The target is gamma-glutamylcyclotransferase from Diaphorina citri.

Target sequence: MIEDHFYYFAYGSNISSSTLRKYCPTAEKVRLAKLNDYRLDFQFWATIVPHKNKHVWGVLWLIHNRDIPQLDYYEDVENGLYRVIQVDVEPHASTAIPITCRCYEMISVPTPEHCLTQQQNVNTHLEPGRKPATWYMKNIIDSSIENEIPEYYITELKSVPTVECEFRE

Starting antibody Fv, numbered sequentially along each chain: VH: EVQLVESGGGLVQPGGSLRLSCAASGFILSDYDMHWVRQAPGKGLEWVGLIRFDRVQIIYDPKFQDRATISADNSKNTAYLQMNSLRAEDTAVYYCARQDLLAVAYWGQGTLVTVSS VL: DIQMTQSPSSLSASVGDRVTITCRASRDIFKFLNWYQQKPGKAPKVLIYYADNLQEGVPSRFSGSGSGTDYTLTISSLQPEDFATYYCLQIYKSPATFGQGTKVEIK

Computed backbone of the complex, before any changes:
Amino acid sequence: MIEDHFYYFAYGSNISSSTLRKYCPTAEKVRLAKLNDYRLDFQFWATIVPHKNKHVWGVLWLIHNRDIPQLDYYEDVENGLYRVIQVDVEPHASTAIPITCRCYEMISVPTPEHCLTQQQNVNTHLEPGRKPATWYMKNIIDSSIENEIPEYYITELKSVPTVECEFRE
Amino acid sequence: EVQLVESGGGLVQPGGSLRLSCAASGFILSDYDMHWVRQAPGKGLEWVGLIRFDRVQIIYDPKFQDRATISADNSKNTAYLQMNSLRAEDTAVYYCARQDLLAVAYWGQGTLVTVSS
Amino acid sequence: DIQMTQSPSSLSASVGDRVTITCRASRDIFKFLNWYQQKPGKAPKVLIYYADNLQEGVPSRFSGSGSGTDYTLTISSLQPEDFATYYCLQIYKSPATFGQGTKVEIK
Repeated sequence: MIEDHFYYFAYGSNISSSTLRKYCPTAEKVRLAKLNDYRLDFQFWATIVPHKNKHVWGVLWLIHNRDIPQLDYYEDVENGLYRVIQVDVEPHASTAIPITCRCYEMISVPTPEHCLTQQQNVNTHLEPGRKPATWYMKNIIDSSIENEIPEYYITELKSVPTVECEFRE
Repeated sequence: EVQLVESGGGLVQPGGSLRLSCAASGFILSDYDMHWVRQAPGKGLEWVGLIRFDRVQIIYDPKFQDRATISADNSKNTAYLQMNSLRAEDTAVYYCARQDLLAVAYWGQGTLVTVSS
Repeated sequence: DIQMTQSPSSLSASVGDRVTITCRASRDIFKFLNWYQQKPGKAPKVLIYYADNLQEGVPSRFSGSGSGTDYTLTISSLQPEDFATYYCLQIYKSPATFGQGTKVEIK
């Protein structure tokens, strides 16, 4: 029953099945996949940027259409953090035919006030910038290892500078 | 199984401060958006704010922005609401609630705050 | 801020009646709307989420409908345990906002 389903390419925190299934309980992992002519980038959160001869590793998911509202809510589409795009991904160790997938790309740079020196609501300090939080990168790296993303890519992920940013009392 | 227990309410004088706790059990607090909602006696529900762990965001209704602080201690599986400069109109039952997907679905029993001289 | 205007503010009804409660948003909320029932001294209980999805464990006499700015909660055949106050909540944009409530009383 694929008729009411869509393919989704996850390259960030939603590589983790436990993370994705919170929002998309119908999600079924298909396989590892590669998005060509894009690079992975970080603007506090993960995004993808067109870049000839670069690639992004991720996980190809099959999801029932009824989960679209929860996925869009999680990606904060309605507040303009991410937008929906369609991308062609290369399924790993499979036929060479690319699969057209729903995917999310960032369209606005977040202002993570909790992680910045803002006086009103958060008593934490963080250098201004686009570095991801250490916990966020750890989750991406751990789930990438779990999904057998190639080691050279894991090494690149581990080289991304991070900042401490978490809620505390 | 899934439980939220608010505490820290009580009698406080105008101009005072109070810190409310929302102790979660049966789930990991930081896996969910957590809301604070209040209800004055005989009145409707009023949204105070939320903490969104996956986005590292704390969002308030603007009327509370200058005197409310939402926080959490993940090691204690507990969310907090600090209210300062309390007034008589802040007398209410304060609820915390867990958002499941698109539903703000699990609510605690509430804790009463009474602001009176 | 998105205003949620609920109507009526109160109504009287008999067991077996069909009850309709409306909630109007000041702008499109794209079905990001929950309905709640609250009985005196109790926390609110979610009935409907995403405008028309029935929460697990909620009786099928409750239904939700609507899109855009106009949303409706319907109780097809009112039961004695349905006398309560009902609220809508939009979660489309922050701050999330409740309607002012609709008290359903026994006639």

All structures and binding effects here are computed, and none has been tested experimentally.

## Design 1

VH I51 and V56 in CDR-H2 touch target F167, with V56 also against F44, W45, C115 and C165. VH L102 in CDR-H3 meets target P69, Q70 and Y73. Do VH I51W, V56F and L102I disrupt association?

Yes, the prediction is severe disruption, with no reliable pose. The larger rings may crowd the F167 patch, but no mutation is isolated. The starting design remains the baseline.

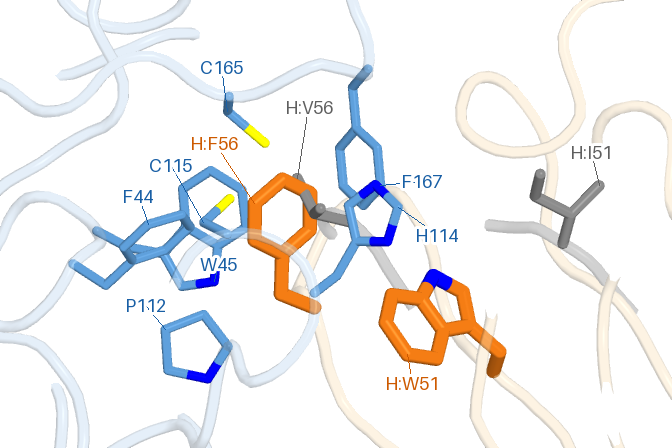
VH V56F and I51W near target W45, C115 and F167, with old side chains gray, new ones orange and target residues blue. The close-ups each come from a single predicted structure, whose polar contacts are dashed; the text goes by what most predictions agree on, which may be fewer bonds.

## Design 2

VH F53 rests on target F167, while VH Q99 hydrogen-bonds to target Y73. Would VH F53A and Q99N compromise the binder's hold?

Yes, probably badly, and the model finds no convincing complex. Both side chains shrink, so either could fall short of its partner.

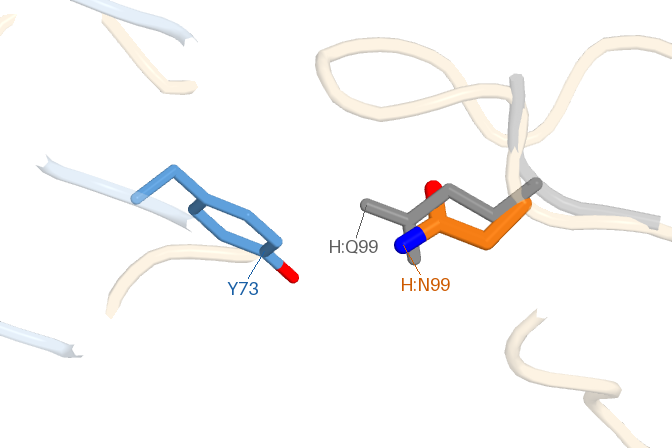
VH Q99N beside target Y73, overlaid on the baseline pose.

## Design 3

VH D33 grazes target Y73, VH D54 hydrogen-bonds to target Y23, and VH I58 contacts target F167. Can you tell whether VH D33F, D54M and I58F improve or worsen binding?

They greatly worsen predicted binding, leaving the pose uncertain. Added bulk or lost carboxylates could be responsible.

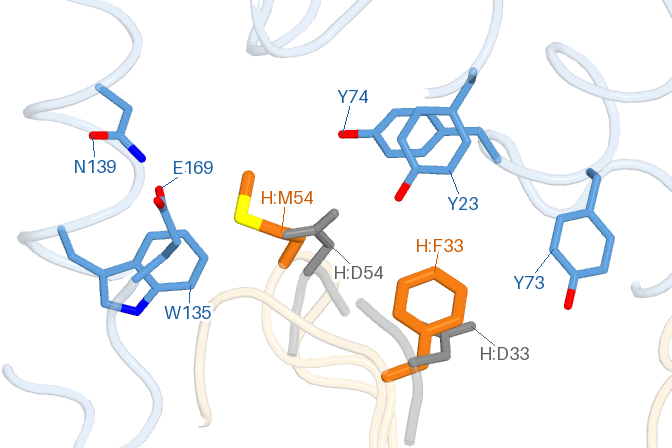
VH D54M and D33F near target Y23, Y73 and Y74.

## Design 4

VH D31 brushes target K22, and VL Y50 lies against target P69. Do VH D31Y and VL Y50F disrupt association?

Yes, sharply in the model, which yields no dependable pose. Losing an acid near lysine may matter, as may losing the tyrosine hydroxyl.

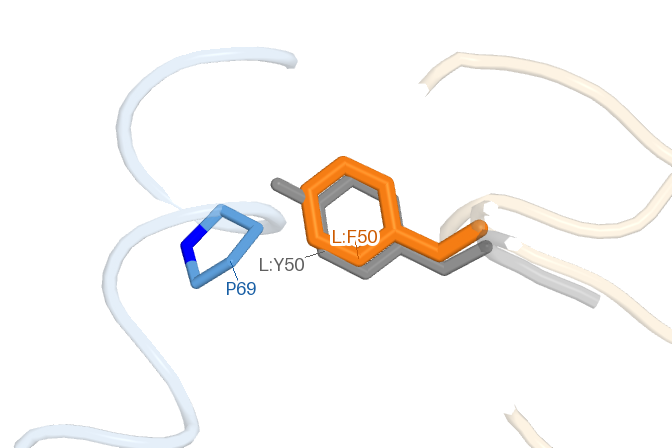
VL Y50F beside target P69.

## Design 5

VH V56 occupies the patch around target W45 and F167. VL Y92 in CDR-L3 touches and hydrogen-bonds to target E78. Would VH V56G and VL Y92K compromise the hold?

Unlikely; the predicted hold stays about the same, and the baseline is kept. VH G56 trades side-chain packing for a backbone hydrogen bond to target H114. VL K92 touches E78 without the hydrogen bond, and VL F30 now meets E78 too. Gains and losses may cancel.

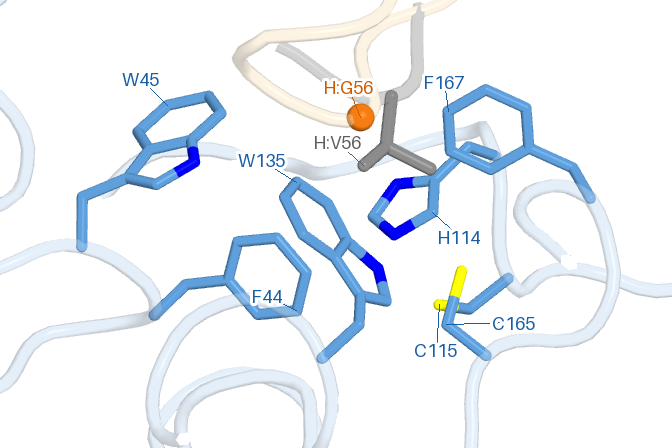
VH V56G among target W45, H114, C115 and F167.

## Design 6

VH D54 bonds to target Y23, while VH L102 and VL F32 both contact target Y73. Do VH D54W, VH L102Q and VL F32Y improve or worsen binding?

Predicted binding is much worse, with no trustworthy pose. Tryptophan may not fit, or glutamine may weaken a nonpolar contact, but this combination cannot judge any one mutation.

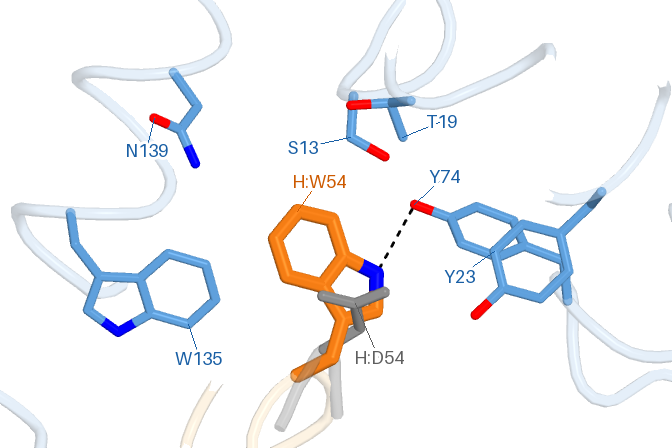
VH D54W near target Y23, Y74 and W135.

## Design 7

VH R52 hydrogen-bonds to target Y73, VL Y50 touches target P69, and VL Y92 bonds to target E78. Do VH R52L, VL Y50W and VL Y92K disrupt association?

Yes, heavy disruption is predicted, and no clear pose emerges. VL Y92K was tolerated in design 5, so suspicion falls on the lost arginine hydrogen bond or the larger ring at VL 50.

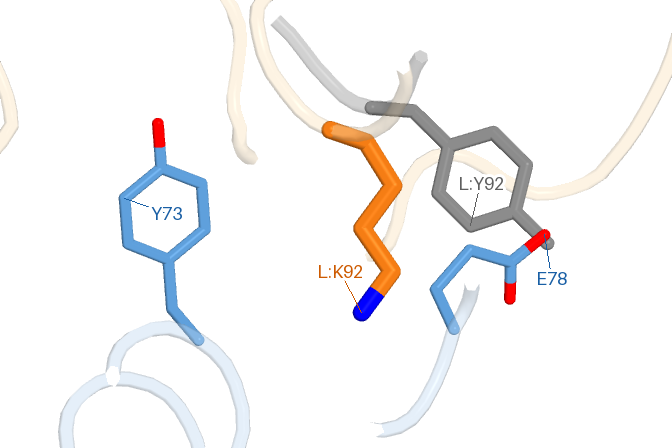
VL Y92K near target Y73 and E78.

## Design 8

VH R55 forms a salt bridge with target E75, bonds to the Y74 backbone and lies against W45 and L81. VH D54 meets target Y23, and VL Y50 meets target P69. Would VH D54Y, VH R55K and VL Y50L compromise the hold?

Yes, probably severely; the modeled placement is unreliable. Lysine keeps the charge but lacks arginine's flat, multiply bonding tip. That is one possible cause among the three mutations.

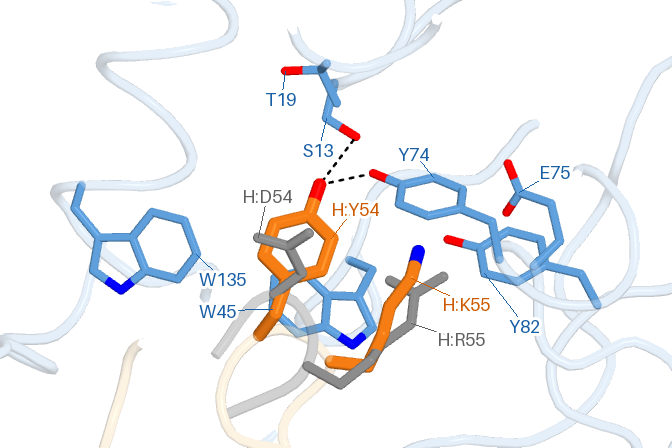
VH R55K and D54Y near target W45, Y74 and E75.

## Design 9

VH F53 contacts target F167, and VH L101 sits against target Y23 and Q70. Can you tell whether VH F53Y and L101F improve or worsen binding?

They worsen it greatly in the prediction, with no credible pose. The added hydroxyl or the new ring may fit poorly.

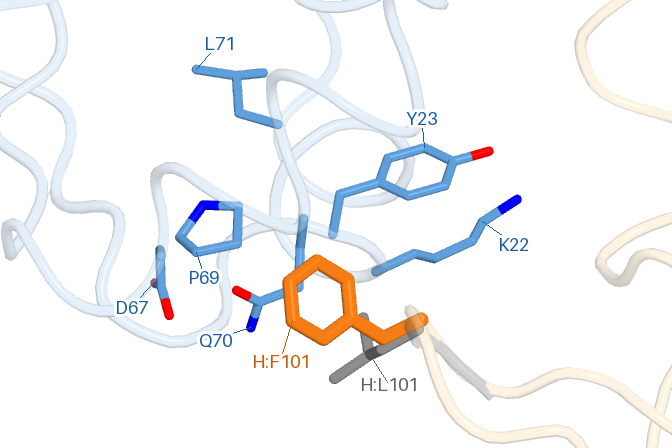
VH L101F near target Y23 and Q70, overlaid on the baseline pose.

## Design 10

VH V56 nestles among the target's aromatic and cysteine side chains, including W45, C115 and F167. Does VH V56Q alone disrupt association?

Yes, it is predicted to do so severely, leaving no reliable complex. Since glycine was tolerated and phenylalanine appeared in a much weaker design, this patch probably lacks room for more than a small side chain. Glutamine's polarity may add to the cost.

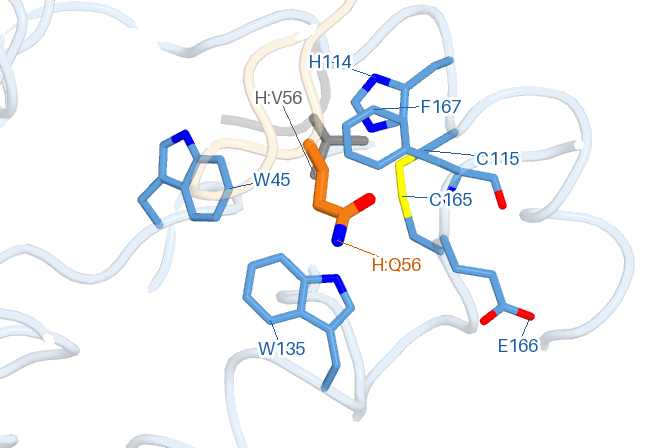
VH V56Q among target W45, C115, W135 and F167.

## Design 11

VL F32 in CDR-L1 rests on target Y73, while VL S94 in CDR-L3 has no lasting contact. Would VL F32Y and S94N compromise the hold?

Unlikely; the hold is predicted to tighten, and this becomes the baseline. VL Y32 keeps Y73, adds packing on target P69 and hydrogen-bonds to its backbone. VL N94 meets target N79 through packing and a backbone hydrogen bond. Either could supply the gain, and design 6's loss now seems more attributable to its VH mutations.

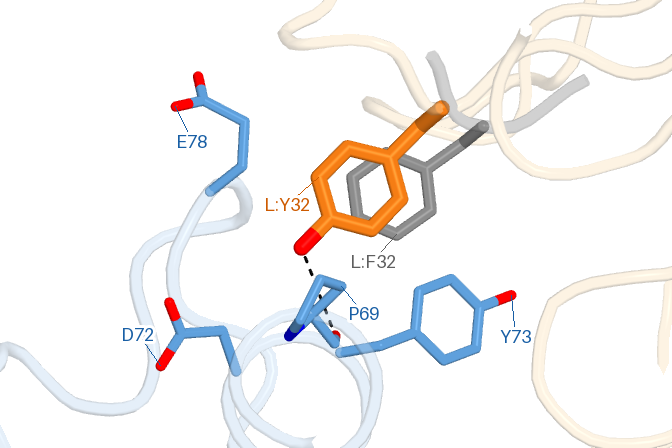
VL F32Y near target P69 and Y73.

## Design 12

In this baseline, target K22 makes a backbone hydrogen bond with VH D31 and a salt bridge with VH D54. VH L102 covers target P69, Q70 and Y73. Do VH D31F, D54L and L102M improve or worsen binding?

Predicted binding is far worse. VH F31 only grazes K22, L54 lies on target Y74, and M102 misses P69. VL Y32 and I91 also lose their packing on Y73. Giving up both the K22 bonds and this packing plausibly explains the drop.

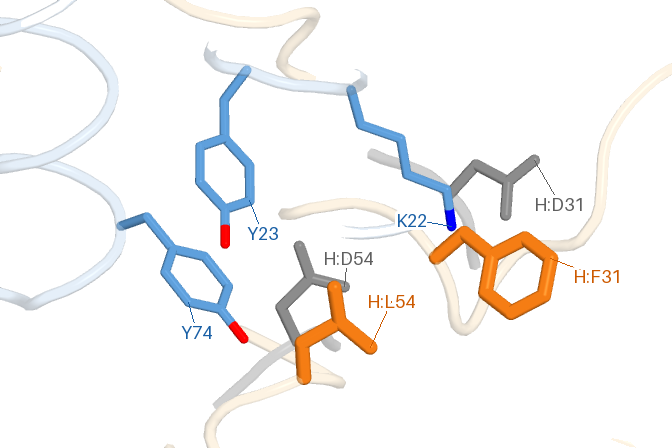
VH D54L and D31F near target K22, Y23 and Y74.

## Design 13

VL F30 in CDR-L1 has no persistent target contact. Does VL F30S disrupt association?

No, predicted association improves, giving a new baseline. Serine makes no steady contact either, and VH V56 loses a contact with target H114, so the contacts do not explain the gain.

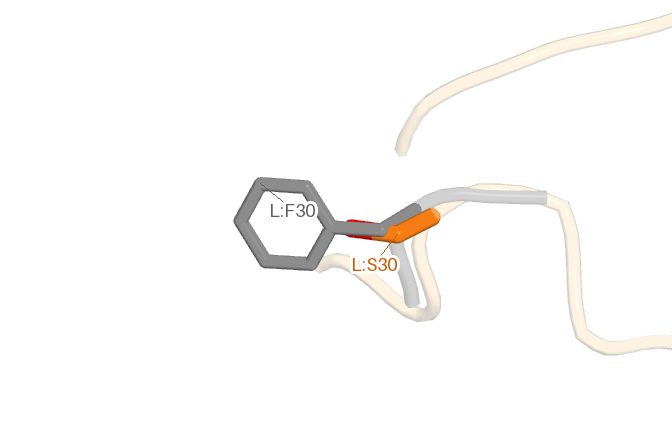
VL F30S, with no target residue close enough to show.

## Design 14

VH F53 leans on target F167, and VH Q57 skims target D76 and F167. Would VH F53W and Q57M compromise the hold?

Unlikely; the modeled hold is about unchanged, so the baseline stays. Both new residues keep similar contacts, though VL K93 loses its salt bridge with target E78. VH 53 apparently has room for a larger aromatic ring.

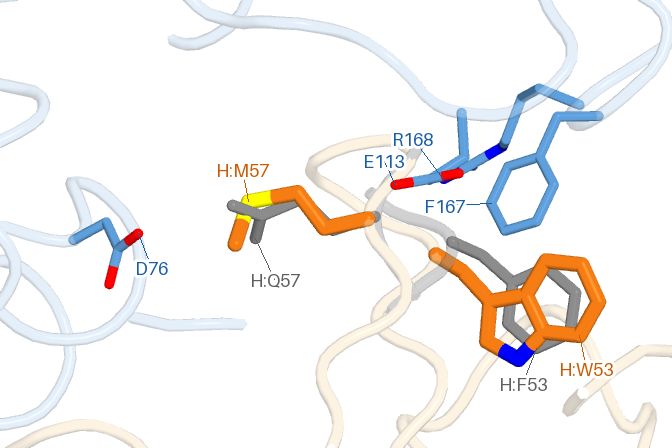
VH F53W and Q57M near target D76 and F167.

## Design 15

VH D33 lightly touches target Y73, VH Q57 skims target D76 and F167, and VL Y92 bonds to target E78. Can you tell whether VH D33N, VH Q57S and VL Y92N improve or worsen binding?

They improve predicted binding and are carried forward. VL N92 retains the E78 contacts and adds a backbone hydrogen bond with target N79. VH N33 and S57 remain peripheral, while VH D54 loses its bond to target Y23. The compact amide may suit this polar loop, although its contribution is not isolated.

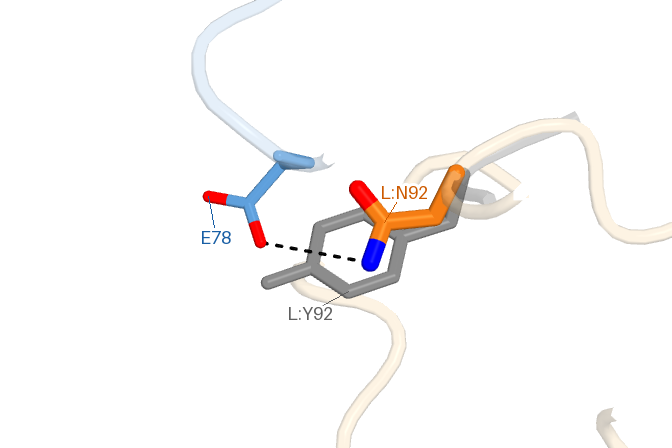
VL Y92N beside target E78.

## What the predictions favor

Design 15 is the best overall, with a confidently modeled interface and far better predicted binding than the start. It carries VH D33N and Q57S with VL F30S, F32Y, Y92N and S94N.

Its sequence: VH: EVQLVESGGGLVQPGGSLRLSCAASGFILSDYNMHWVRQAPGKGLEWVGLIRFDRVSIIYDPKFQDRATISADNSKNTAYLQMNSLRAEDTAVYYCARQDLLAVAYWGQGTLVTVSS VL: DIQMTQSPSSLSASVGDRVTITCRASRDISKYLNWYQQKPGKAPKVLIYYADNLQEGVPSRFSGSGSGTDYTLTISSLQPEDFATYYCLQINKNPATFGQGTKVEIK

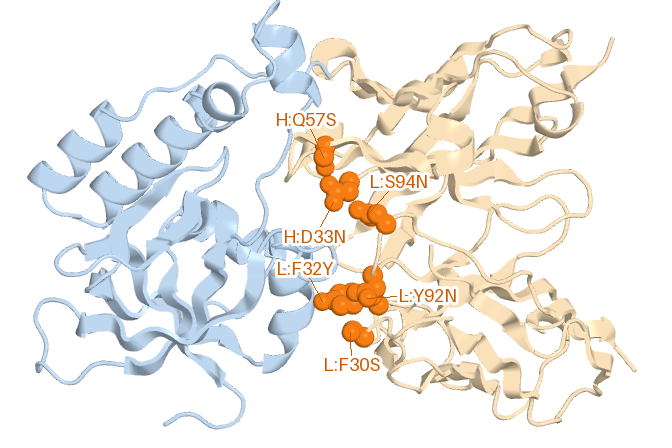
The final complex, with the target pale blue, the binder pale orange and the mutated side chains as orange spheres.

Around target P69, Q70 and Y73, the predictions favor nonpolar packing from VH L101, VH L102, VL Y50 and VL I91, with hydrogen bonds from VH Q99 and VL Y32. Arginines at VH 52 and 55 pair with target D76 and E75 and bond to the neighboring backbone. At target E78 and N79, the favored design offers asparagines at VL 92 and 94, flanking the salt-bridging VL K93.

The target's F167 patch is served by aliphatic VH I51 and I58, phenylalanine or tryptophan at VH 53, and a small residue at VH 56. Off the interface, serine is favored over phenylalanine at VL 30.

The clearest thing to avoid is a long polar side chain at VH 56. Hydrophobic replacements for VH D31 or D54, and changes to VH R52, VH R55, the CDR-H3 contacts or VL Y50, also accompany large predicted losses. Those appear only in combinations, so their individual costs remain uncertain.